This site poses a mixed chemical problem: a helix crowded with arginines lies beside a patch of leucine, isoleucine and valine, so a binder faces concentrated positive charge and greasy surface within one footprint. The target is the UPF0102 protein BIU90_06635 from Actinomycetes, and the binder is an antibody Fv. All structures and effects here are computed predictions, and real binding may differ.

Target sequence: MGRAEIGQRGEDIATAWLERHGFTVIDRNWRCARGEVDIVARTAEAIVFVEVKTRTGTSAGHPLEAITRSKLRRLRHLVPAWFTAHPEHGAALIRIDAVAVHLVGSRTVVEHVAAVA

Starting Fv: VH: EVQLVESGGGLVQPGGSLRLSCAASGFTISRGFMDWVRQAPGKGLEWVADVNPLLGITIYNQRFKGRFTLSVDRSKNTLYLQMNSLRAEDTAVYYCARGDNVEGYLAYWGQGTLVTVSS VL: DIQMTQSPSSLSASVGDRVTITCKASQDISYELAWYQQKPGKAPKLLIYSDGYLATGVPSRFSGSGSGTDFTLTISSLQPEDFATYYCQQDDNAPYTFGQGTKVEIK

Here is the predicted structure of the unmutated complex.
């Protein structure tokens, strides 16, 4: 399975996980001139911008090691652009979350870290 | 008021170990990034490592990986730098620094603590 | 590793002069750059970050510009307290490397 396929499977798993855990997924792979957001979701309280990282059992290190300060900064800077493109969402609160997806053989382990930024 | 106070610097022989501390006040370390940056005498700044305590993720400048370990004790609101197998070129002032929660650039710096590695 | 090259390494200037310091990255770092000021015996102080934003408490005579690989710090009218060493730092990709510094001295 190539890197693109692993990433897509991880996003699908993250989406399903979020929807089972009280999120409504609004957007996936949303792009603008400044970059891309993996998942945009809503809770009763917030619009949540989610970064997804996927790791296989053969990969070194924790998936969230790839979530650097530069990555979180870029994600934060996309928020105004997303709201400009989606004026129907007047959320009072904004949150940035991370989701790690571990693919170990046939097993899947999801780790969700709320409010990373 | 945000404050960072480094301690634990001193004279150590090559091959020795030293643990630096950075006591934080005016904010809780668990939010945002914390960094170590060093400066050899008369030289420029060199980034050592950072940690995002909420993610549990530490990233090292590769030239220090395996010798330096960065850690956080949230109960003491303190950042540590464990330095092992010290060499003369590790002689520097070591700064603790904090990025703000939004941008992550190093807005707050401690006064630094001097580490001298000499026989 | 991303190399950051500052120019000039040092300069002499008079109070009131316009001072320009450049920083060049070895690869595209978008806007992921900060400028720091350091006085002898003191910790660095953040001046400019990202897309030219001033850090809290930094006078408006400081400005930053550039993106991609070429960045500029400008002091529009140098003041006595501005004699210091200035560093750029890229924050795009670890290790988060600094330039070698530019020392601004009194003429």
């Amino acid at each position: 399975m190539g890197r693109a396929e692993i990433g897509q499977r991880g996003e699908d798993i993250a989406t399903a996980w979020l929807e089972r855990h009280g999120f409504t997924v609004i957007d996936r792979n949303w792009r603008c001139a400044r970059g891309e957001v993996d998942i945009v979701a809503r809770t009763a309280e917030a619009i949540v911008f989610v970064e997804v990282k996927t790791r296989t059992g053969t990969s070194a290190g924790h998936p969230l090691e790839a979530i650097t300060r530069s990555k979180l900064r870029r994600l934060r800077h996309l928020v105004p652009a997303w709201f400009t493109a989606h004026p129907e969402h007047g959320a009072a609160l904004i949150r940035i979350d991370a989701v790690a997806v571990h693919l170990v053989g046939s097993r899947t382990v999801v780790e969700h870290v709320a409010a990373v930024a | 008021e945000v404050q960072l106070v480094e301690s634990g610097g001193g004279l150590v022989q090559p091959g020795g170990s030293l643990r630096l501390s950075c006591a934080a006040s005016g904010f809780t370390i668990s939010r945002g990034f914390m960094d170590w940056v060093r400066q050899a005498p008369g030289k420029g700044l060199e980034w050592v490592a950072d940690v995002n305590p909420l993610l549990g993720i530490t990233i090292y400048n590769q030239r220090f990986k395996g010798r330096f370990t960065l850690s956080v004790d949230r109960s003491k609101n303190t950042l540590y730098l464990q330095m092992n197998s010290l060499r003369a070129e590790d002689t520097a002032v070591y700064y603790c620094a904090r990025g703000d929660n939004v941008e992550g650039y190093l807005a707050y710096w401690g006064q630094g603590t001097l580490v001298t590695v000499s026989s | 590793d991303i190399q950051m090259t500052q120019s000039p390494s040092s300069l002499s200037a008079s109070v009131g002069d316009r001072v320009t310091i450049t920083c060049k990255a070895s690869q595209d770092i978008s806007y992921e750059l900060a400028w720091y000021q350091q006085k002898p015996g003191k910790a660095p102080k953040l001046l400019i970050y990202s897309d030219g934003y001033l850090a809290t408490g930094v006078p408006s005579r400081f400005s930053g510009s550039g993106s991609g690989t070429d960045f500029t710090l400008t002091i529009s009218s140098l003041q006595p307290e501005d004699f210091a060493t200035y560093y750029c730092q890229q924050d795009d990709n670890a290790p988060y490397t600094f330039g070698q510094g530019t020392k601004v001295e009194i003429k």

Numbering is sequential along each chain, with no antibody scheme. Binder residues are marked HC (heavy chain) or LC (light chain), and unmarked residues are the target's. Each mutant is compared with the parent sequence, meaning the best design up to that point.

## Mutant 1: HC G104Y, LC D51E

Together, HC G104Y and LC D51E are predicted to strengthen binding. HC Gly104, in CDR-H3, only grazes Arg69 and Arg73. The tyrosine lies against both arginines and Leu72 and makes a backbone hydrogen bond with Arg69, although HC Leu54 loses its packing on Val116.

LC position 51, in CDR-L2, has no steady contact as either acid. The ring filling open space is therefore the likelier cause, though neither change is tested alone. Both enter the parent sequence.

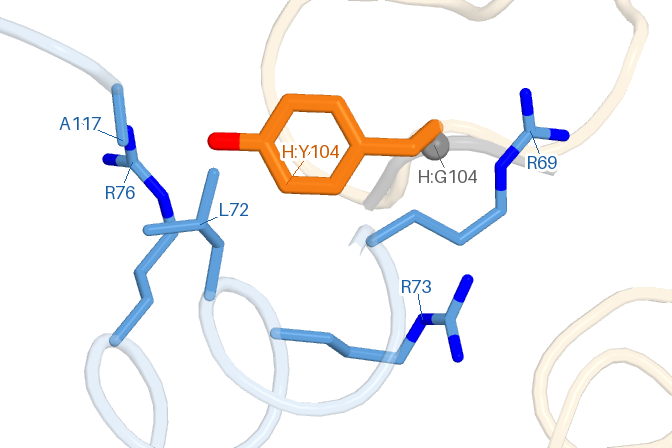
HC G104Y, with the old residue in gray, the new one in orange, and target Arg69, Leu72, Arg73, Arg76 and Ala117 in blue. These views use one predicted model apiece and draw its polar contacts as dashes; the description keeps to bonds found in a majority of the models.

## Mutant 2: HC R31S, HC Y104Q

Combining HC R31S with HC Y104Q is predicted to weaken binding. Glutamine still touches Arg69 but gives up Leu72, Arg73 and the backbone hydrogen bond, plausibly because a slim polar chain covers less surface than a ring. In CDR-H1, serine drops the hydrogen bond from HC Arg31 to the Ala115 backbone. Either loss could matter.

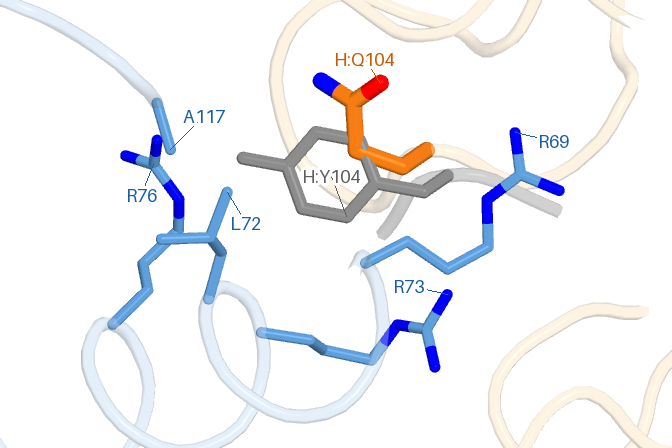
HC Y104Q beside target Arg69, Leu72 and Arg73.

## Mutant 3: HC V102I, HC Y104L

The prediction for HC V102I plus HC Y104L is weaker binding. Isoleucine turns a glancing CDR-H3 contact with Arg76 into a backbone hydrogen bond. Leucine holds on to Arg69 but not Leu72 or Arg73, and the salt bridge from HC Glu103 to Arg73 disappears. Hydrophobicity alone may not replace a flat ring that can lie along arginine side chains.

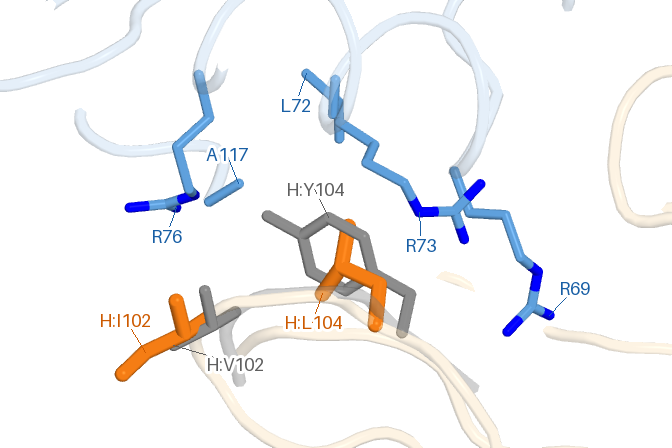
HC Y104L and HC V102I with target Arg69, Leu72, Arg73 and Arg76.

## Mutant 4: HC E103L, HC Y104W

HC E103L and HC Y104W, neighbors in CDR-H3, are predicted to weaken binding as a pair. Leucine rests against Arg73, Arg76 and His77, but cannot make the glutamate's salt bridge to Arg73 or its hydrogen bond to His77. Tryptophan reaches Arg76 and Ala117 while letting go of Arg69. The new packing apparently does not repay the lost polar interactions.

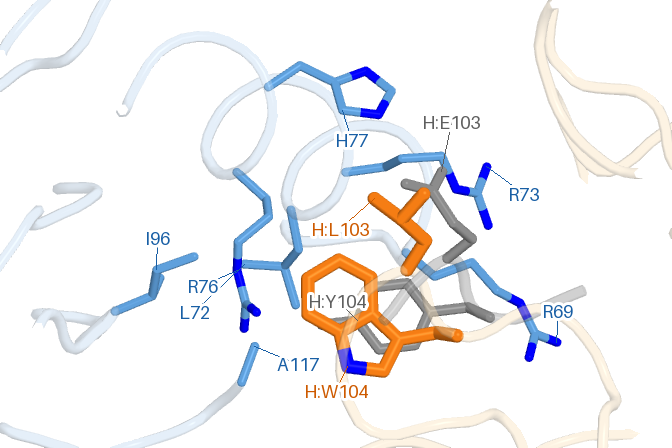
HC Y104W and HC E103L among target Arg69, Leu72, Arg73, Arg76, His77 and Ala117.

## Mutant 5: HC L54V, LC D91Y

With HC L54V and LC D91Y, predicted binding weakens sharply. The model cannot place this Fv reliably, so only the old contacts offer clues. HC Leu54 in CDR-H2 touches Val113, while LC Asp91 in CDR-L3 forms salt bridges with Arg69 and Arg73. Replacing that small acid with a bulky neutral ring looks like the greater disruption, but the changes are not separated.

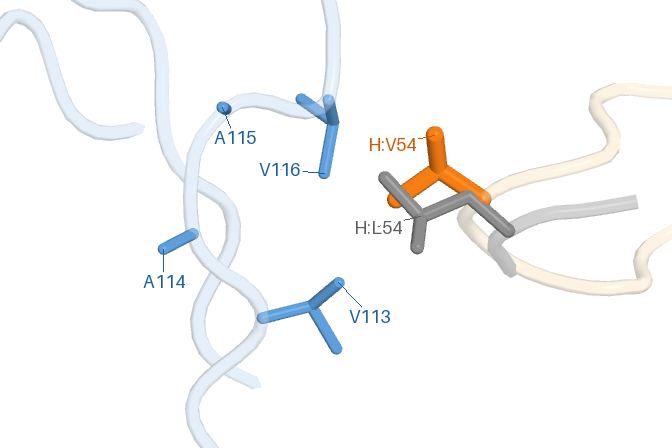
HC L54V next to target Val113 through Val116.

## Mutant 6: HC Y104R

On its own, HC Y104R is predicted to weaken binding greatly. No trustworthy bound arrangement emerges. The parent's tyrosine sits against Arg69, Leu72 and Arg73, so an arginine here would bring positive charge into an already positive cluster. Repulsion, on top of losing the ring, is a reasonable explanation.

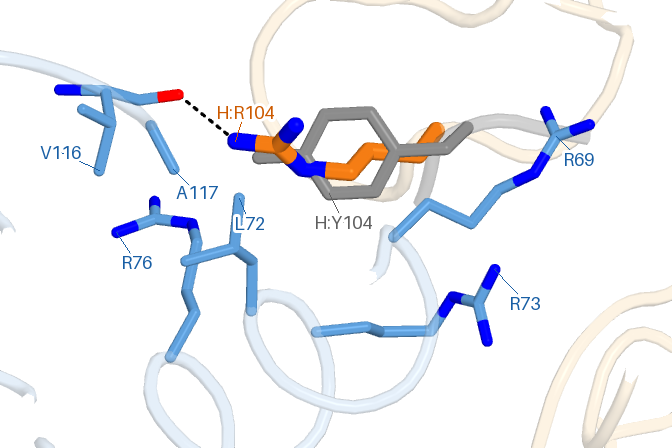
HC Y104R with target Arg69, Leu72, Arg73 and Arg76.

## Mutant 7: HC F33L

The single change HC F33L brings a large predicted weakening of binding. HC Phe33 in CDR-H1 spans Thr68, Arg69 and Leu72, whereas leucine reaches only Arg69. HC Tyr104 also loses its backbone hydrogen bond with Arg69, which suggests that the phenyl ring both covers the helix and helps seat CDR-H3.

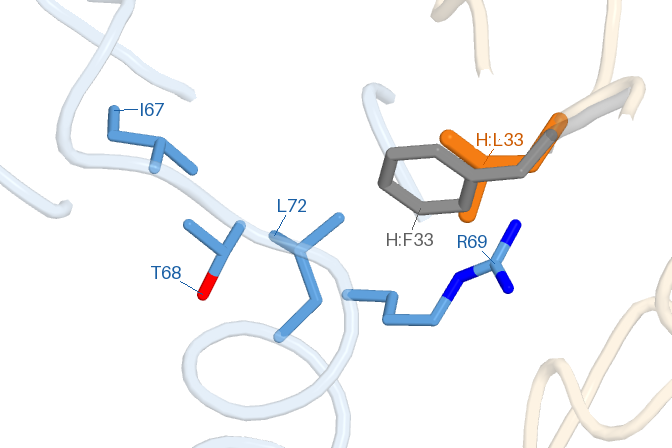
HC F33L facing target Ile67, Thr68, Arg69 and Leu72.

## Mutant 8: HC Y105L

HC Y105L is predicted to weaken binding. This CDR-H3 tyrosine both lies against Arg73 and hydrogen bonds to it, while leucine hardly reaches it. The hydrogen bond from LC Glu32 to Ser70 goes too. Tyrosine probably suits the spot because it offers arginine a broad face and a polar group at once.

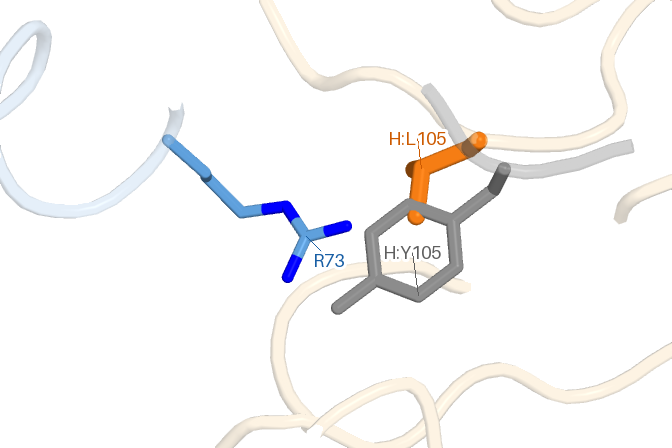
HC Y105L and target Arg73.

## Mutant 9: HC R31P, HC L55S

Binding is predicted to weaken when HC R31P accompanies HC L55S. HC Leu55 in CDR-H2 nestles among Leu64, Ile67, Val113 and Val116, and the small, polar serine manages only a brush with Val113. Proline removes the hydrogen bond to the Ala115 backbone, and HC Tyr104 loses its backbone bond with Arg69. Uncovering the hydrophobic patch is a likely cost, though proline may also distort CDR-H1.

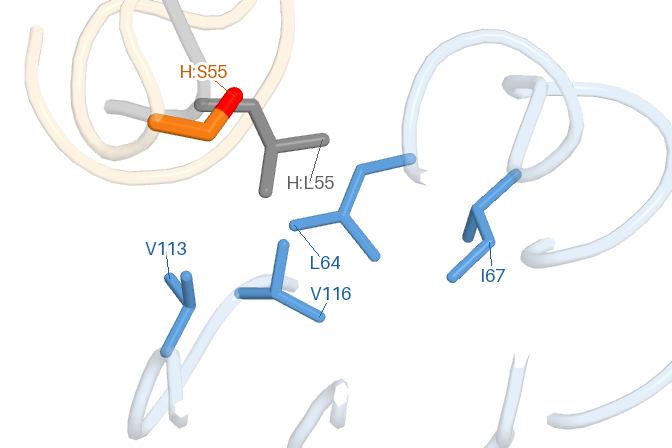
HC L55S with target Leu64, Ile67, Val113 and Val116.

## Mutant 10: HC E103N, HC Y104E

Pairing HC E103N with HC Y104E is predicted to weaken binding. The new glutamate finds a salt bridge with Arg76, but the tyrosine's contacts with Arg69, Leu72 and Arg73 are gone. Asparagine keeps only the backbone hydrogen bond with Arg73, losing the salt bridge and the hold on His77. Moving the acid one place along the loop seems a poor trade for that fit.

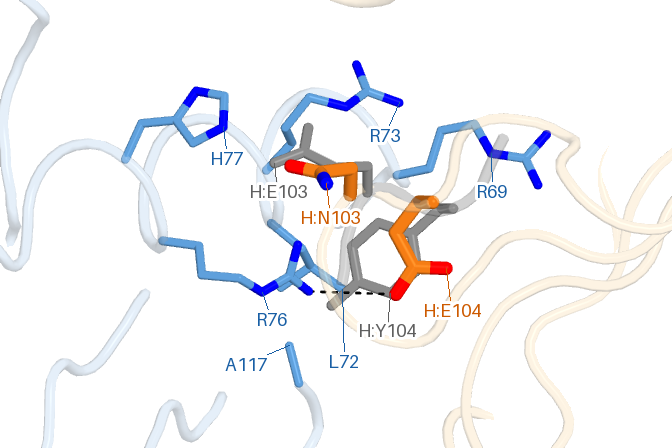
HC Y104E and HC E103N near target Arg69, Leu72, Arg73, Arg76 and His77.

## Mutant 11: HC N52F

Much weaker binding is predicted for HC N52F. Asparagine and phenylalanine alike make only marginal contact with Leu72 and Val116 from this CDR-H2 position, and nearby HC Leu55 comes away from Ile67. The ring may crowd the loop, but the contacts do not explain so large an effect.

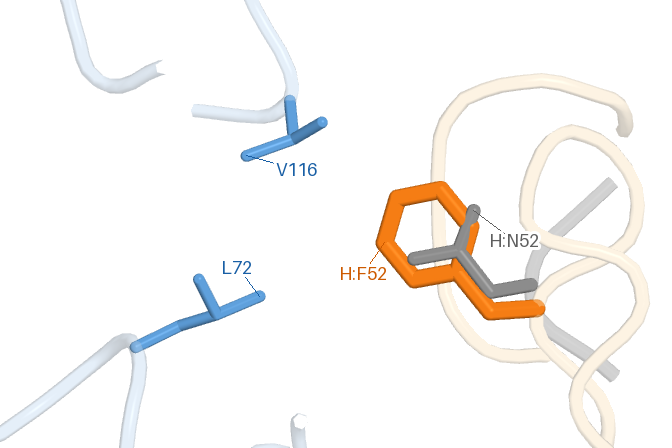
HC N52F beside target Leu72 and Val116.

## Mutant 12: HC L54A

HC L54A is predicted to strengthen binding. Leucine rests on Val113, whereas alanine sits against Val116, and HC Asn52 gains a hydrogen bond to the Val116 backbone. The short side chain may let CDR-H2 settle closer to the target's C-terminal stretch. The gain comes despite LC Asp91 losing its salt bridge with Arg69, and alanine joins the parent sequence.

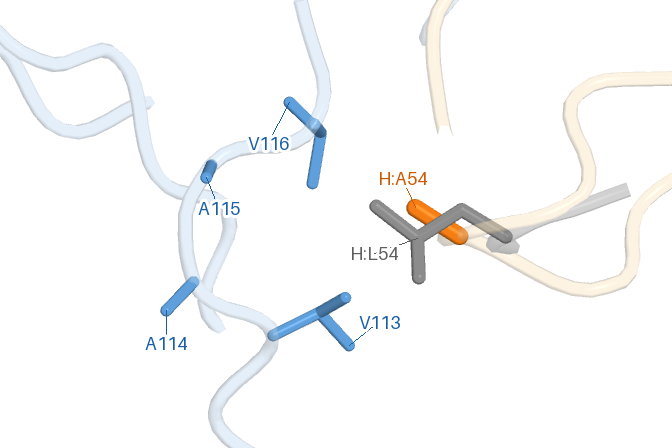
HC L54A alongside target Val113 through Val116.

## Mutant 13: HC F33L, LC Y96N

HC F33L, this time with LC Y96N, is predicted to weaken binding. Leucine again loses Thr68 and Leu72, and in CDR-L3 the asparagine only skims Arg69, which the tyrosine packed against. Both changes remove aromatic surface around the same arginine. The penalty is milder than in mutant 7, but the parent sequence differs, so this does not show a rescue by LC Y96N.

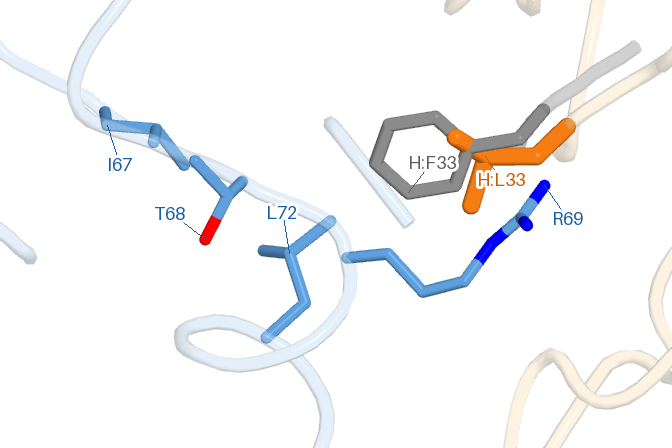
HC F33L with target Ile67, Thr68, Arg69 and Leu72.

## Mutant 14: LC E32R, LC D91N

For LC E32R with LC D91N, the model predicts weakened binding. LC Glu32 in CDR-L1 forms salt bridges with Arg73 and Arg74. Arginine keeps its hydrogen bond to Ser70 but puts a positive charge near Arg73. LC Asn91 still touches Arg69 but lacks the aspartate's salt bridge to Arg73. Removing acids while adding a base presumably fits this helix poorly.

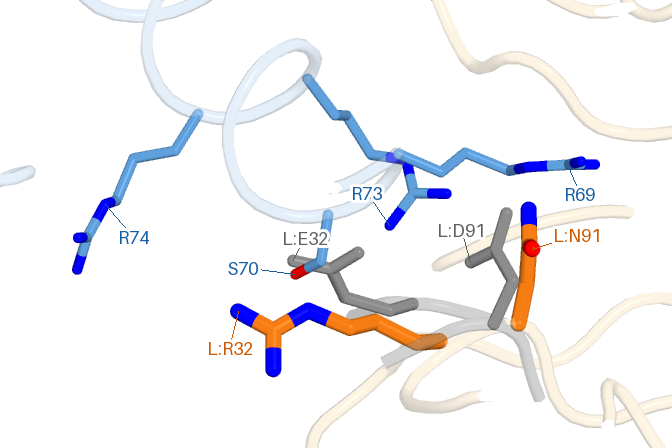
LC E32R and LC D91N opposite target Arg69, Ser70, Arg73 and Arg74.

## Mutant 15: HC N52M, HC E103Q

Introducing HC N52M and HC E103Q is predicted to weaken binding. Methionine trades the hydrogen bond to the Val116 backbone for contact with Ile67, which HC Leu55 loses. Glutamine stays against Arg73 but has no salt bridge there and no contact with His77. Since glutamine is nearly the shape of glutamate, charge may matter at HC position 103, although the methionine could also account for the result.

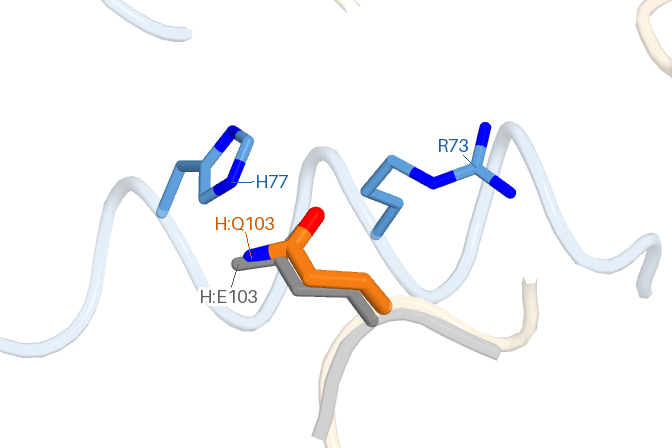
HC E103Q with target Arg73 and His77.

## Mutant 16: HC N101E, LC E32N

The combination of HC N101E and LC E32N is predicted to strengthen binding. In CDR-H3, glutamate keeps the asparagine's backbone hydrogen bond with Arg76, and HC Arg31 no longer sits close to that like charge. LC Asn32 hydrogen bonds to Arg73, giving up the salt bridges with Arg73 and Arg74 and the bond to Ser70.

Better charge balance near Arg76 may help, and exposed salt bridges are often worth little, but the contacts do not clearly explain the gain. Both changes pass into the parent sequence.

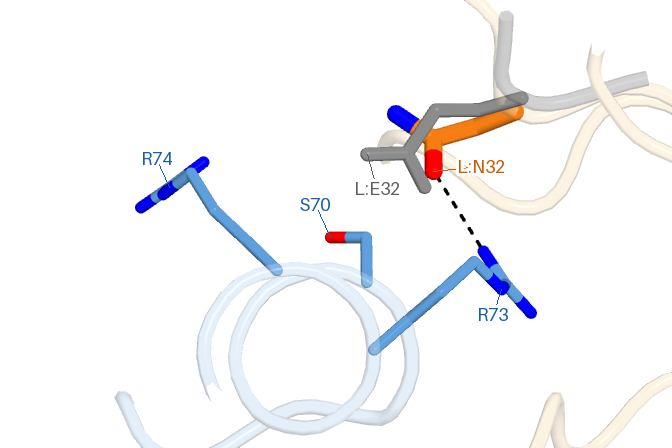
LC E32N near target Ser70, Arg73 and Arg74.

## Mutant 17: HC Y105D, HC L106F

Predicted binding weakens with HC Y105D and HC L106F. Aspartate replaces the tyrosine's packing and hydrogen bond on Arg73 with a salt bridge, and phenylalanine makes fuller contact with Arg69 than leucine did. However, HC Glu101 loses its bond with Arg76, HC Glu103 its packing on Arg73, and HC Leu55 its contact with Val113. The local gains seem to unsettle the surrounding fit.

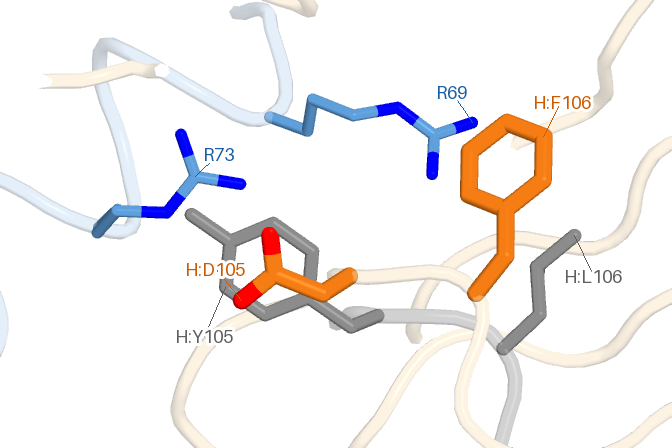
HC Y105D and HC L106F with target Arg69 and Arg73.

## What this target wants from a binder

The best design is mutant 16, carrying HC L54A, HC N101E, HC G104Y, LC E32N and LC D51E. It is predicted to bind far more strongly than the starting Fv, with moderate confidence in the modelled interface.

Final Fv: VH: EVQLVESGGGLVQPGGSLRLSCAASGFTISRGFMDWVRQAPGKGLEWVADVNPALGITIYNQRFKGRFTLSVDRSKNTLYLQMNSLRAEDTAVYYCARGDEVEYYLAYWGQGTLVTVSS VL: DIQMTQSPSSLSASVGDRVTITCKASQDISYNLAWYQQKPGKAPKLLIYSEGYLATGVPSRFSGSGSGTDFTLTISSLQPEDFATYYCQQDDNAPYTFGQGTKVEIK

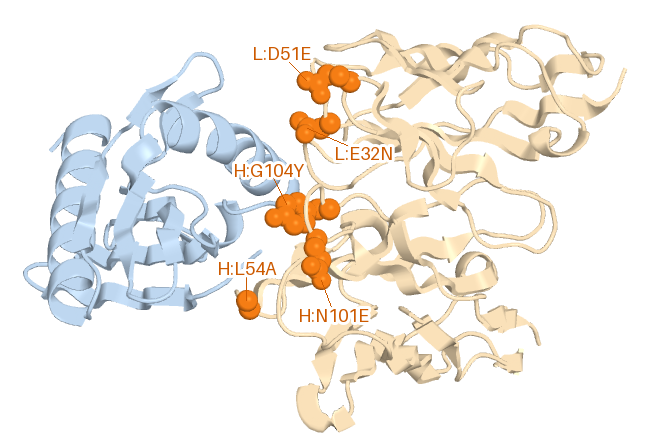
The whole final complex, with the target in pale blue, the binder in pale orange and side chains that differ from the start as orange spheres.

The predictions favor aromatic rings along the arginine-rich helix. HC Phe33 and HC Tyr104 cover Arg69 and Leu72, HC Tyr105 holds Arg73, and LC Tyr31 and LC Tyr96 add packing. Acids complement them: HC Asp35 and HC Asp50 pair with Arg69, though neither is varied here, and HC Glu103 and LC Asp91 pair with Arg73. Not every arginine contact needs an acid, since neutral LC Asn32 is favored alongside HC Glu101.

On the hydrophobic patch, the favored arrangement has aliphatic side chains at HC Leu55 and the untested HC Ile57, a small HC Ala54, and a compact, polar HC Asn52 bonding to the target backbone.

The predictions argue against new positive charge facing the helix, leucine in place of the rings at HC positions 33 and 105, and bulk at HC position 52 or, less certainly, LC position 91. They also disfavor the mutants that trade a well-packed tyrosine for a new salt bridge.